Designing a nanobody against the histone acetyltransferase Rv0428c-like SH3 domain-containing protein

The surface this nanobody covers joins a helix rich in leucine and alanine, near the target's N-terminus, to neighboring loops and strands bearing charged side chains. The target is the histone acetyltransferase Rv0428c-like SH3 domain-containing protein of Actinomycetes, possibly just one domain of it. All structures and binding effects here are computational predictions, not experimental measurements.

Target sequence: MNQALARLAGLPLGTRVVVRYRIPGGSTDALGELAARDALSCTVATRTGEVVVALADVQLAKEVPPPPPRRDRRII

Starting nanobody sequence: QVQLVESGGGLVQPRGSLRLSCAASGFTMKNAFVSWYRQAPGKEREMVSTIIVLLGIGNYSDSVKGRFTISRDNAKNTVYLHMNSLKPEDTAVYYCNAELGRRNPWGQGTQVTVSS

Predicted starting complex, target first:
Amino acid sequence: MNQALARLAGLPLGTRVVVRYRIPGGSTDALGELAARDALSCTVATRTGEVVVALADVQLAKEVPPPPPRRDRRII
Amino acid sequence: QVQLVESGGGLVQPRGSLRLSCAASGFTMKNAFVSWYRQAPGKEREMVSTIIVLLGIGNYSDSVKGRFTISRDNAKNTVYLHMNSLKPEDTAVYYCNAELGRRNPWGQGTQVTVSS
Repeated sequence: MNQALARLAGLPLGTRVVVRYRIPGGSTDALGELAARDALSCTVATRTGEVVVALADVQLAKEVPPPPPRRDRRII
Repeated sequence: QVQLVESGGGLVQPRGSLRLSCAASGFTMKNAFVSWYRQAPGKEREMVSTIIVLLGIGNYSDSVKGRFTISRDNAKNTVYLHMNSLKPEDTAVYYCNAELGRRNPWGQGTQVTVSS
């Protein structure tokens, strides 16, 4: 939808994002850093690797907050 | 070699208008995400507007929304920033940036000065 692509256009490279996109048989999310894009695709650097998403398949794009900081743990 | 050249900056009175141009060579602008940024002395560079050139889909920062319009002319390989209702706080060097996958060329910038 144009709203999802307008949201994506407003997110600078380096922003932590979720991009939901169409796949055969359904949809899935790419969660990570928005690492690259052009007029046809964007690349999300996820914890397990880079995911290239065609803009035509994008259903949702938004900034997500960084994960909460972990508590300090003491060694026994 | 990919290159962007900005033009159209200058001195303008408050509530005036300017059109900036960002012309590309060495690549087809239609394939890029193109953004305008600005940086005033002593301030961080900030995004002003971006466009997915192929689709004509754009976005604007809150500080310029309703006053600035981004557009493209694919035949001229050029993206424009139409600036209306200019204020002294819009005074800055304006930079054009293209995102072409892993390549992110920048222009050298064009000065916009809005007199107080």

Residues are numbered sequentially along each chain, not by an antibody scheme. At the start, all three of the binder's variable loops (CDR1, CDR2 and CDR3) meet the target, as does its framework residue M47. Each round makes a change to the best design so far and is compared with it.

1. What does E99Y do in the binder's CDR3? It is computed to be strongly unfavorable and is dropped. The glutamate lies against target L13 and R37 and forms a salt bridge with that arginine, whereas the tyrosine variant cannot be placed reliably. Losing the charge while adding a bulky ring may be the cause.

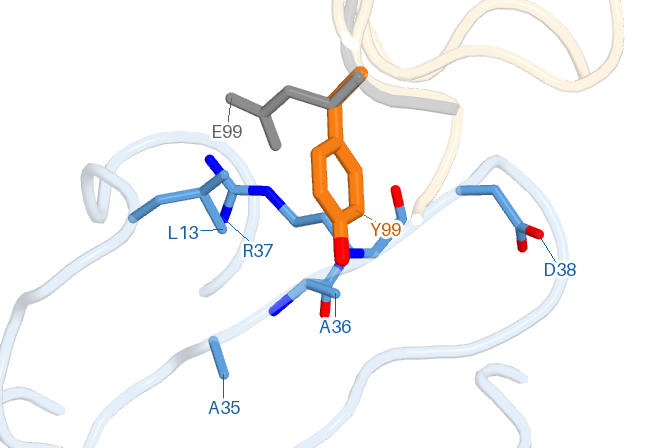
E99Y laid onto the earlier pose, with the old side chain gray, the new one orange and target residues, including L13 and R37, blue. In every panel, a dashed line is a polar contact in that particular model; the text follows the consensus of the predictions, so the two can differ.

2. How does F33Q in CDR1 fare? This change is computed to be highly unfavorable, so phenylalanine stays. Its ring rests against target A9, R37, D38 and L55, spanning helix and strand. With glutamine, no dependable binding pose emerges, suggesting that a flexible polar side chain cannot replace that broad nonpolar face.

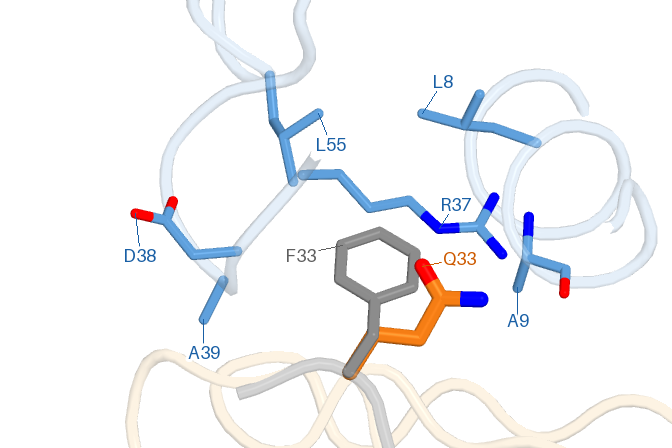
F33Q laid onto the earlier pose, near target A9, R37, D38 and L55.

3. What follows from L55D in the binder's CDR2? The computed effect is neutral, and leucine is retained. Both side chains only graze target L5, so the charge can probably remain in water. Elsewhere, binder T50 gains a hydrogen bond to the backbone of target A9, while binder I52 loses contact with that alanine.

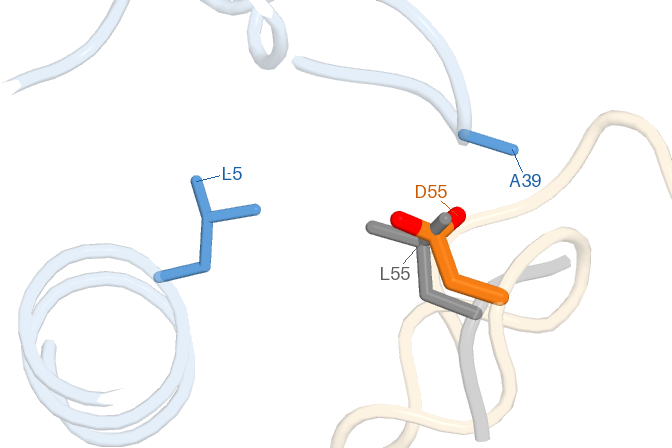
Binder L55D beside target L5 and A39.

4. And L55I at the same binder position? It too is computed to be neutral and is not adopted. Isoleucine brushes target L5 as lightly as leucine does. The hydrogen bond from binder T50 to target A9 appears again, without an evident benefit.

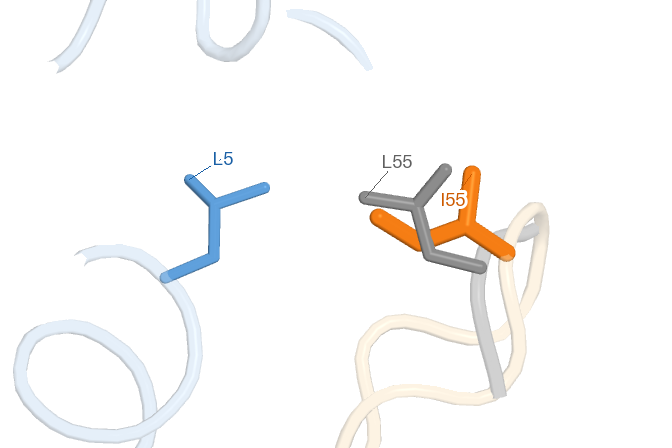
Binder L55I beside target L5.

5. What happens with L54W, next door in CDR2? The result is computed to be very unfavorable, and the change is discarded. Leucine sits against target A39, but the tryptophan variant has no trustworthy pose from which to read contacts. Its double ring may be too large for this spot.

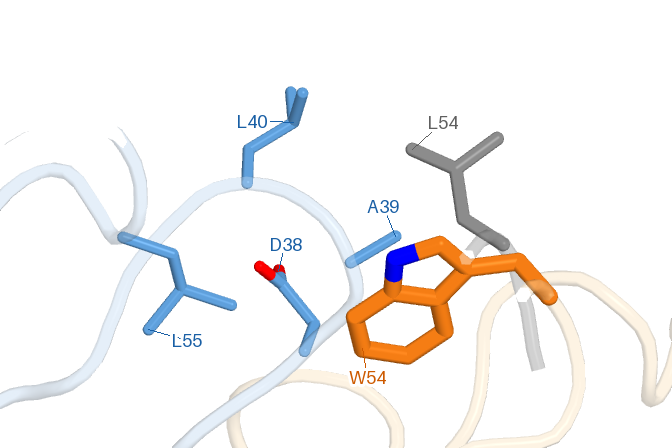
L54W with target D38, A39, L40 and L55.

6. How does the design respond to T50L in CDR2? Leucine is computed to be strongly unfavorable, leaving threonine in place. T50 lies against target A9, and after the change the binder's placement becomes uncertain. A close approach to the helix plausibly leaves room for only a short side chain.

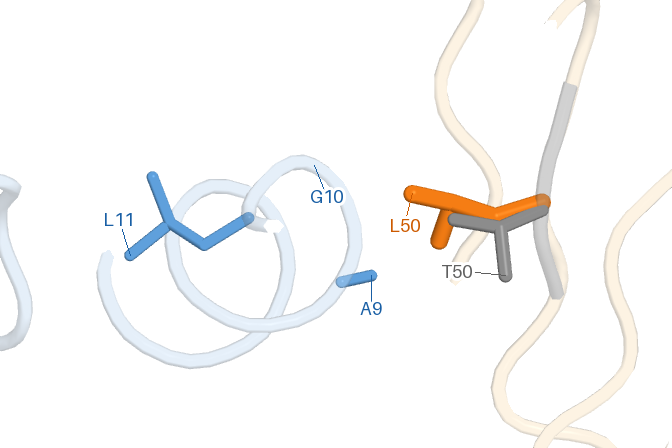
T50L laid onto the earlier pose, near target A9, G10 and L11.

7. What is the effect of E99I? It is computed to be unfavorable, so glutamate remains. Isoleucine still touches target L13 and R37 but cannot form the salt bridge. Binder I57 also loses contact with target L5 and A6, and binder N59 loses its hydrogen bond to the A6 backbone. Together with round 1, this suggests that nonpolar contact cannot substitute for the charge pair.

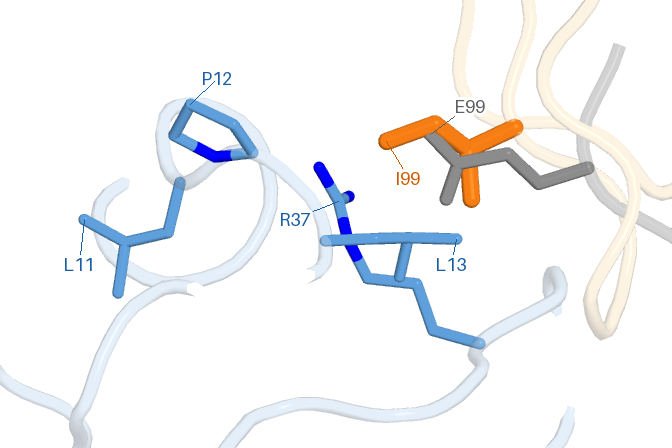
E99I with target L11, P12, L13 and R37.

8. How does I52E in CDR2 turn out? Computed to be heavily unfavorable, it is set aside. Isoleucine nestles among target L5, A9, A39 and L55, while the glutamate variant finds no convincing pose. Burying a charge among these nonpolar residues would probably cost it its surrounding water without supplying a partner.

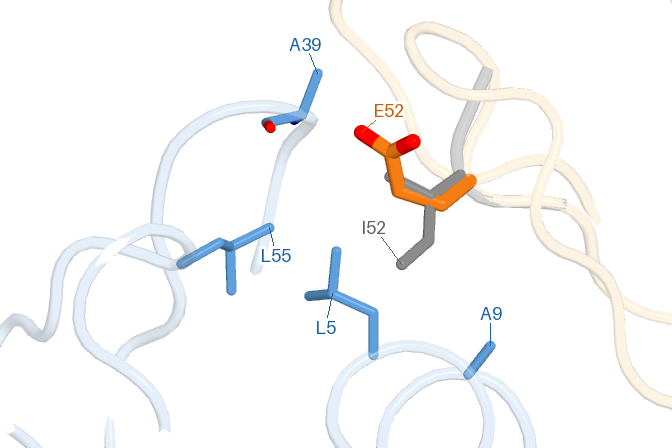
I52E among target L5, A9, A39 and L55.

9. What comes of F33G? Glycine is computed to be strongly unfavorable and is not kept. It removes the ring that reaches target A9, R37, D38 and L55, and the complex can no longer be modelled with confidence. As with glutamine, the likely problem is lost packing across the site.

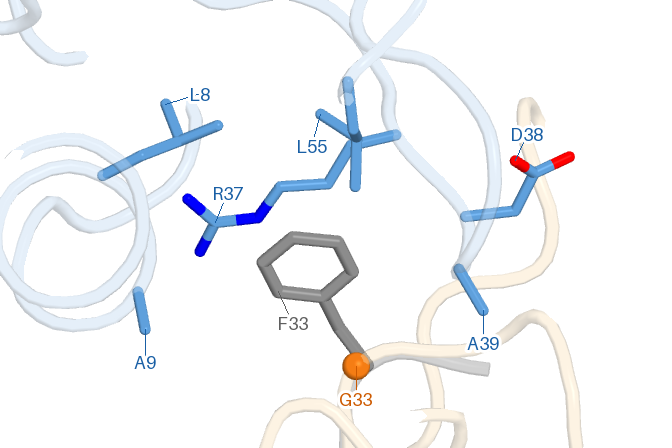
F33G laid onto the earlier pose, near target A9, R37, D38 and L55.

10. Where does binder L55V leave the design? It is computed to make little difference, and the starting sequence remains the best design so far. Valine gives up leucine's faint touch on target L5, while binder T50 again gains its hydrogen bond to target A9. That faint touch seems dispensable.

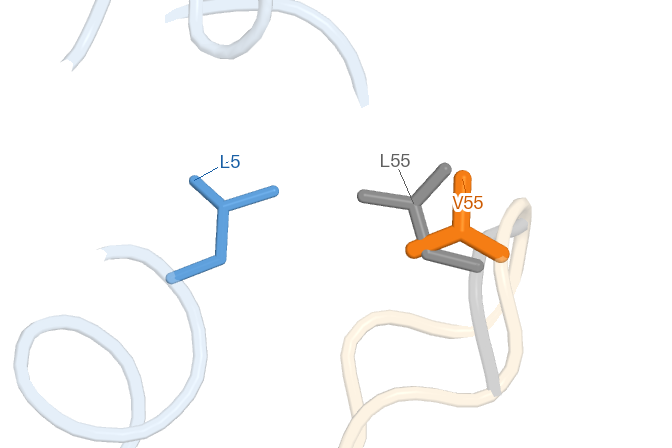
Binder L55V near target L5.

11. What does N31G do in CDR1? It is computed to be favorable and is carried forward. Asparagine and glycine both make a main-chain hydrogen bond to the backbone of target A39, so the contacts do not explain the gain.

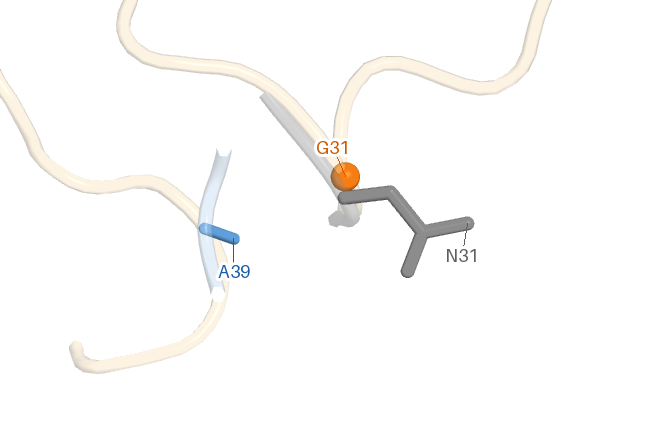
N31G beside target A39.

12. How does L54F fare in the design containing G31? The change is computed to be neutral and is not taken up. Leucine's contact with target A39 gives way to phenylalanine's with target L40. Meanwhile, binder F33 loses contact with target L55, and binder I57 with target N2. The ring appears to trade contacts without a net benefit.

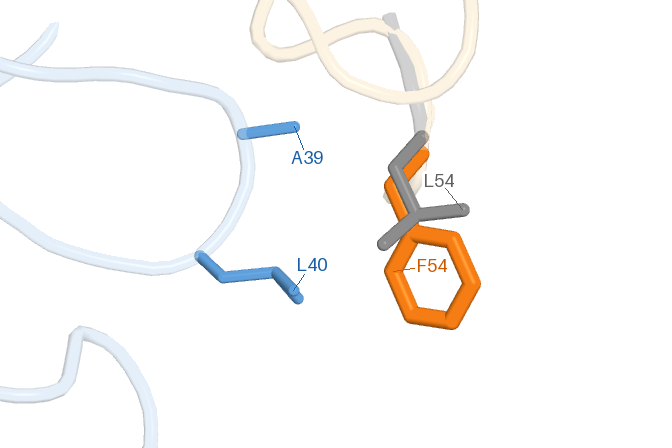
L54F beside target A39 and L40.

13. What about L54S? Serine is computed to be favorable and joins N31G in the best design so far. It only skims target A39, where leucine made fuller contact, but binder F33 now reaches target L8. Given the tryptophan and phenylalanine results, a small polar residue here may let the neighboring interface settle more closely.

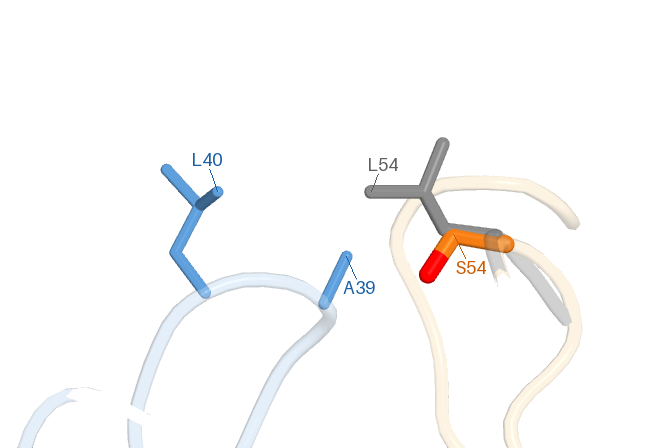
L54S beside target A39 and L40.

14. What results from N104W in CDR3? The outcome is computed to be unfavorable, and asparagine stays. Tryptophan lies against target L13, which asparagine hardly reaches. The added contact does not explain the setback, but it shows that touching more of the target need not improve predicted binding.

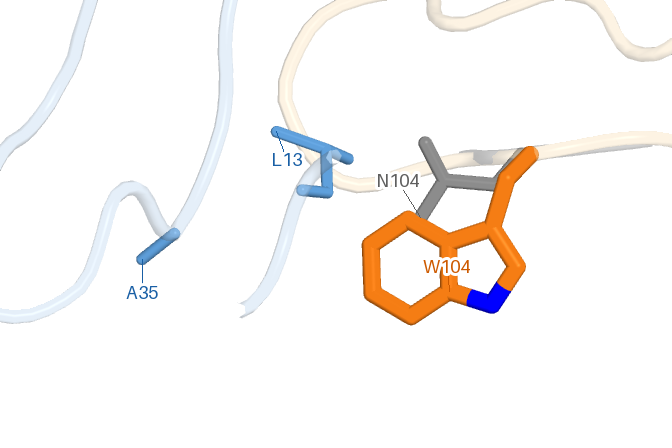
N104W with target L13 and A35.

15. How does G58A in CDR2 compare? It is computed to be favorable and is kept alongside N31G/L54S. Glycine and alanine both have only marginal contact with target A6, so the interface offers no clear reason. Alanine may steady the backbone between binder I57 and N59, both of which meet the target helix.

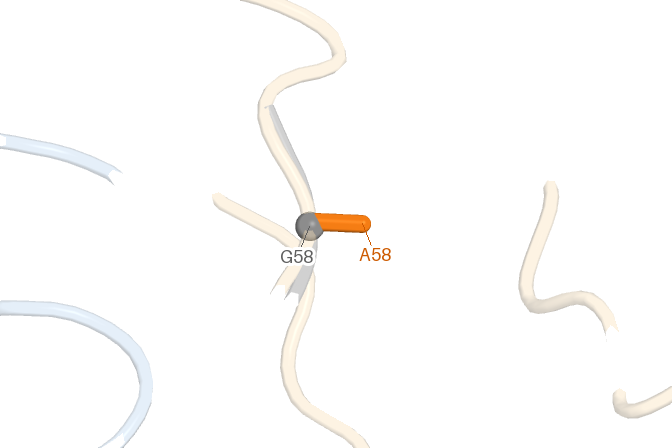
G58A, with no target residue close enough to be drawn.

16. What does binder L55F bring? Phenylalanine is computed to be unfavorable and is dropped. It presses against the target's L5 and L55, whereas leucine only grazes target L5. Since aspartate, isoleucine and valine are neutral here, accommodating the larger ring may carry a cost that the contacts do not reveal.

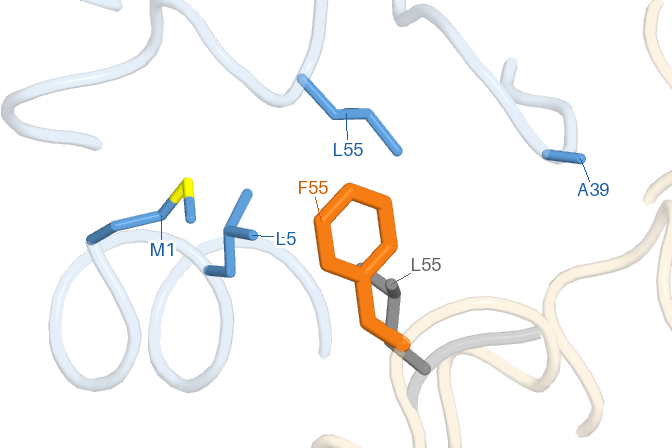
Binder L55F with target M1, L5, A39 and L55.

17. What happens when G31N restores the original CDR1 residue? The reversal is computed to be neutral, so glycine remains. The backbone hydrogen bond with target A39 persists either way. Glycine's advantage in round 11 may therefore depend on the surrounding sequence, which now includes L54S/G58A, or partly reflect variation between predictions.

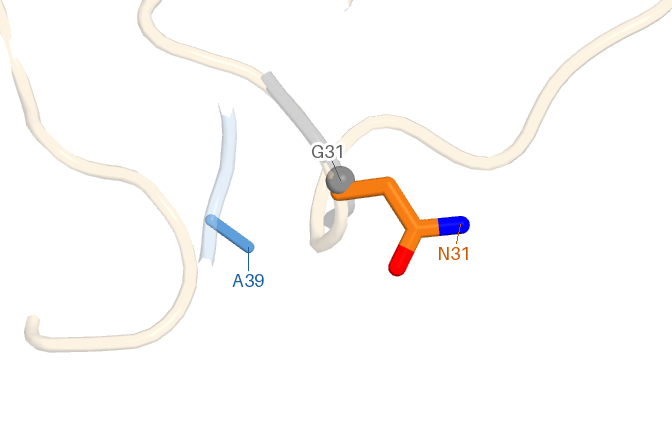
G31N beside target A39.

The best design overall carries N31G/L54S/G58A. Together these changes are computed to be strongly favorable relative to the start, and the interface is predicted with confidence.

Final nanobody sequence: QVQLVESGGGLVQPRGSLRLSCAASGFTMKGAFVSWYRQAPGKEREMVSTIIVSLGIANYSDSVKGRFTISRDNAKNTVYLHMNSLKPEDTAVYYCNAELGRRNPWGQGTQVTVSS

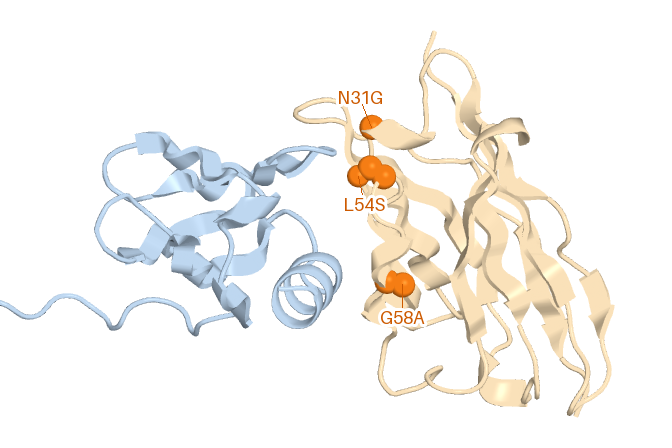
The whole final complex, with the target pale blue, the binder pale orange and the side chains that differ from the start as orange spheres.

Against this target, the predictions favor a nonpolar core: an aromatic F33 on the binder spanning target L8, A9, R37, D38 and L55, and an aliphatic I52 against target L5 and A9. They also favor a short T50, hydrogen bonded to the backbone of target A9, and an acidic E99 paired with target R37.

Other modelled contacts come from binder positions that are never varied, so their preferences are untested. M47 covers target G10 and P12, I57 meets target L5 and A6, and R102 forms a salt bridge with target E50. Binder N59 and G101 hydrogen bond to the backbones of target A6 and R37, respectively.

Around the core, the predictions favor small binder residues, with serine at 54 and alanine at 58. Position 31 bonds to target A39 through its backbone and accepts glycine or asparagine in the final setting. They disfavor removing the ring at 33, placing an acid at 52, losing the acid at 99, and adding bulk in the form of leucine at 50, tryptophan at 54 or 104, or phenylalanine at binder position 55.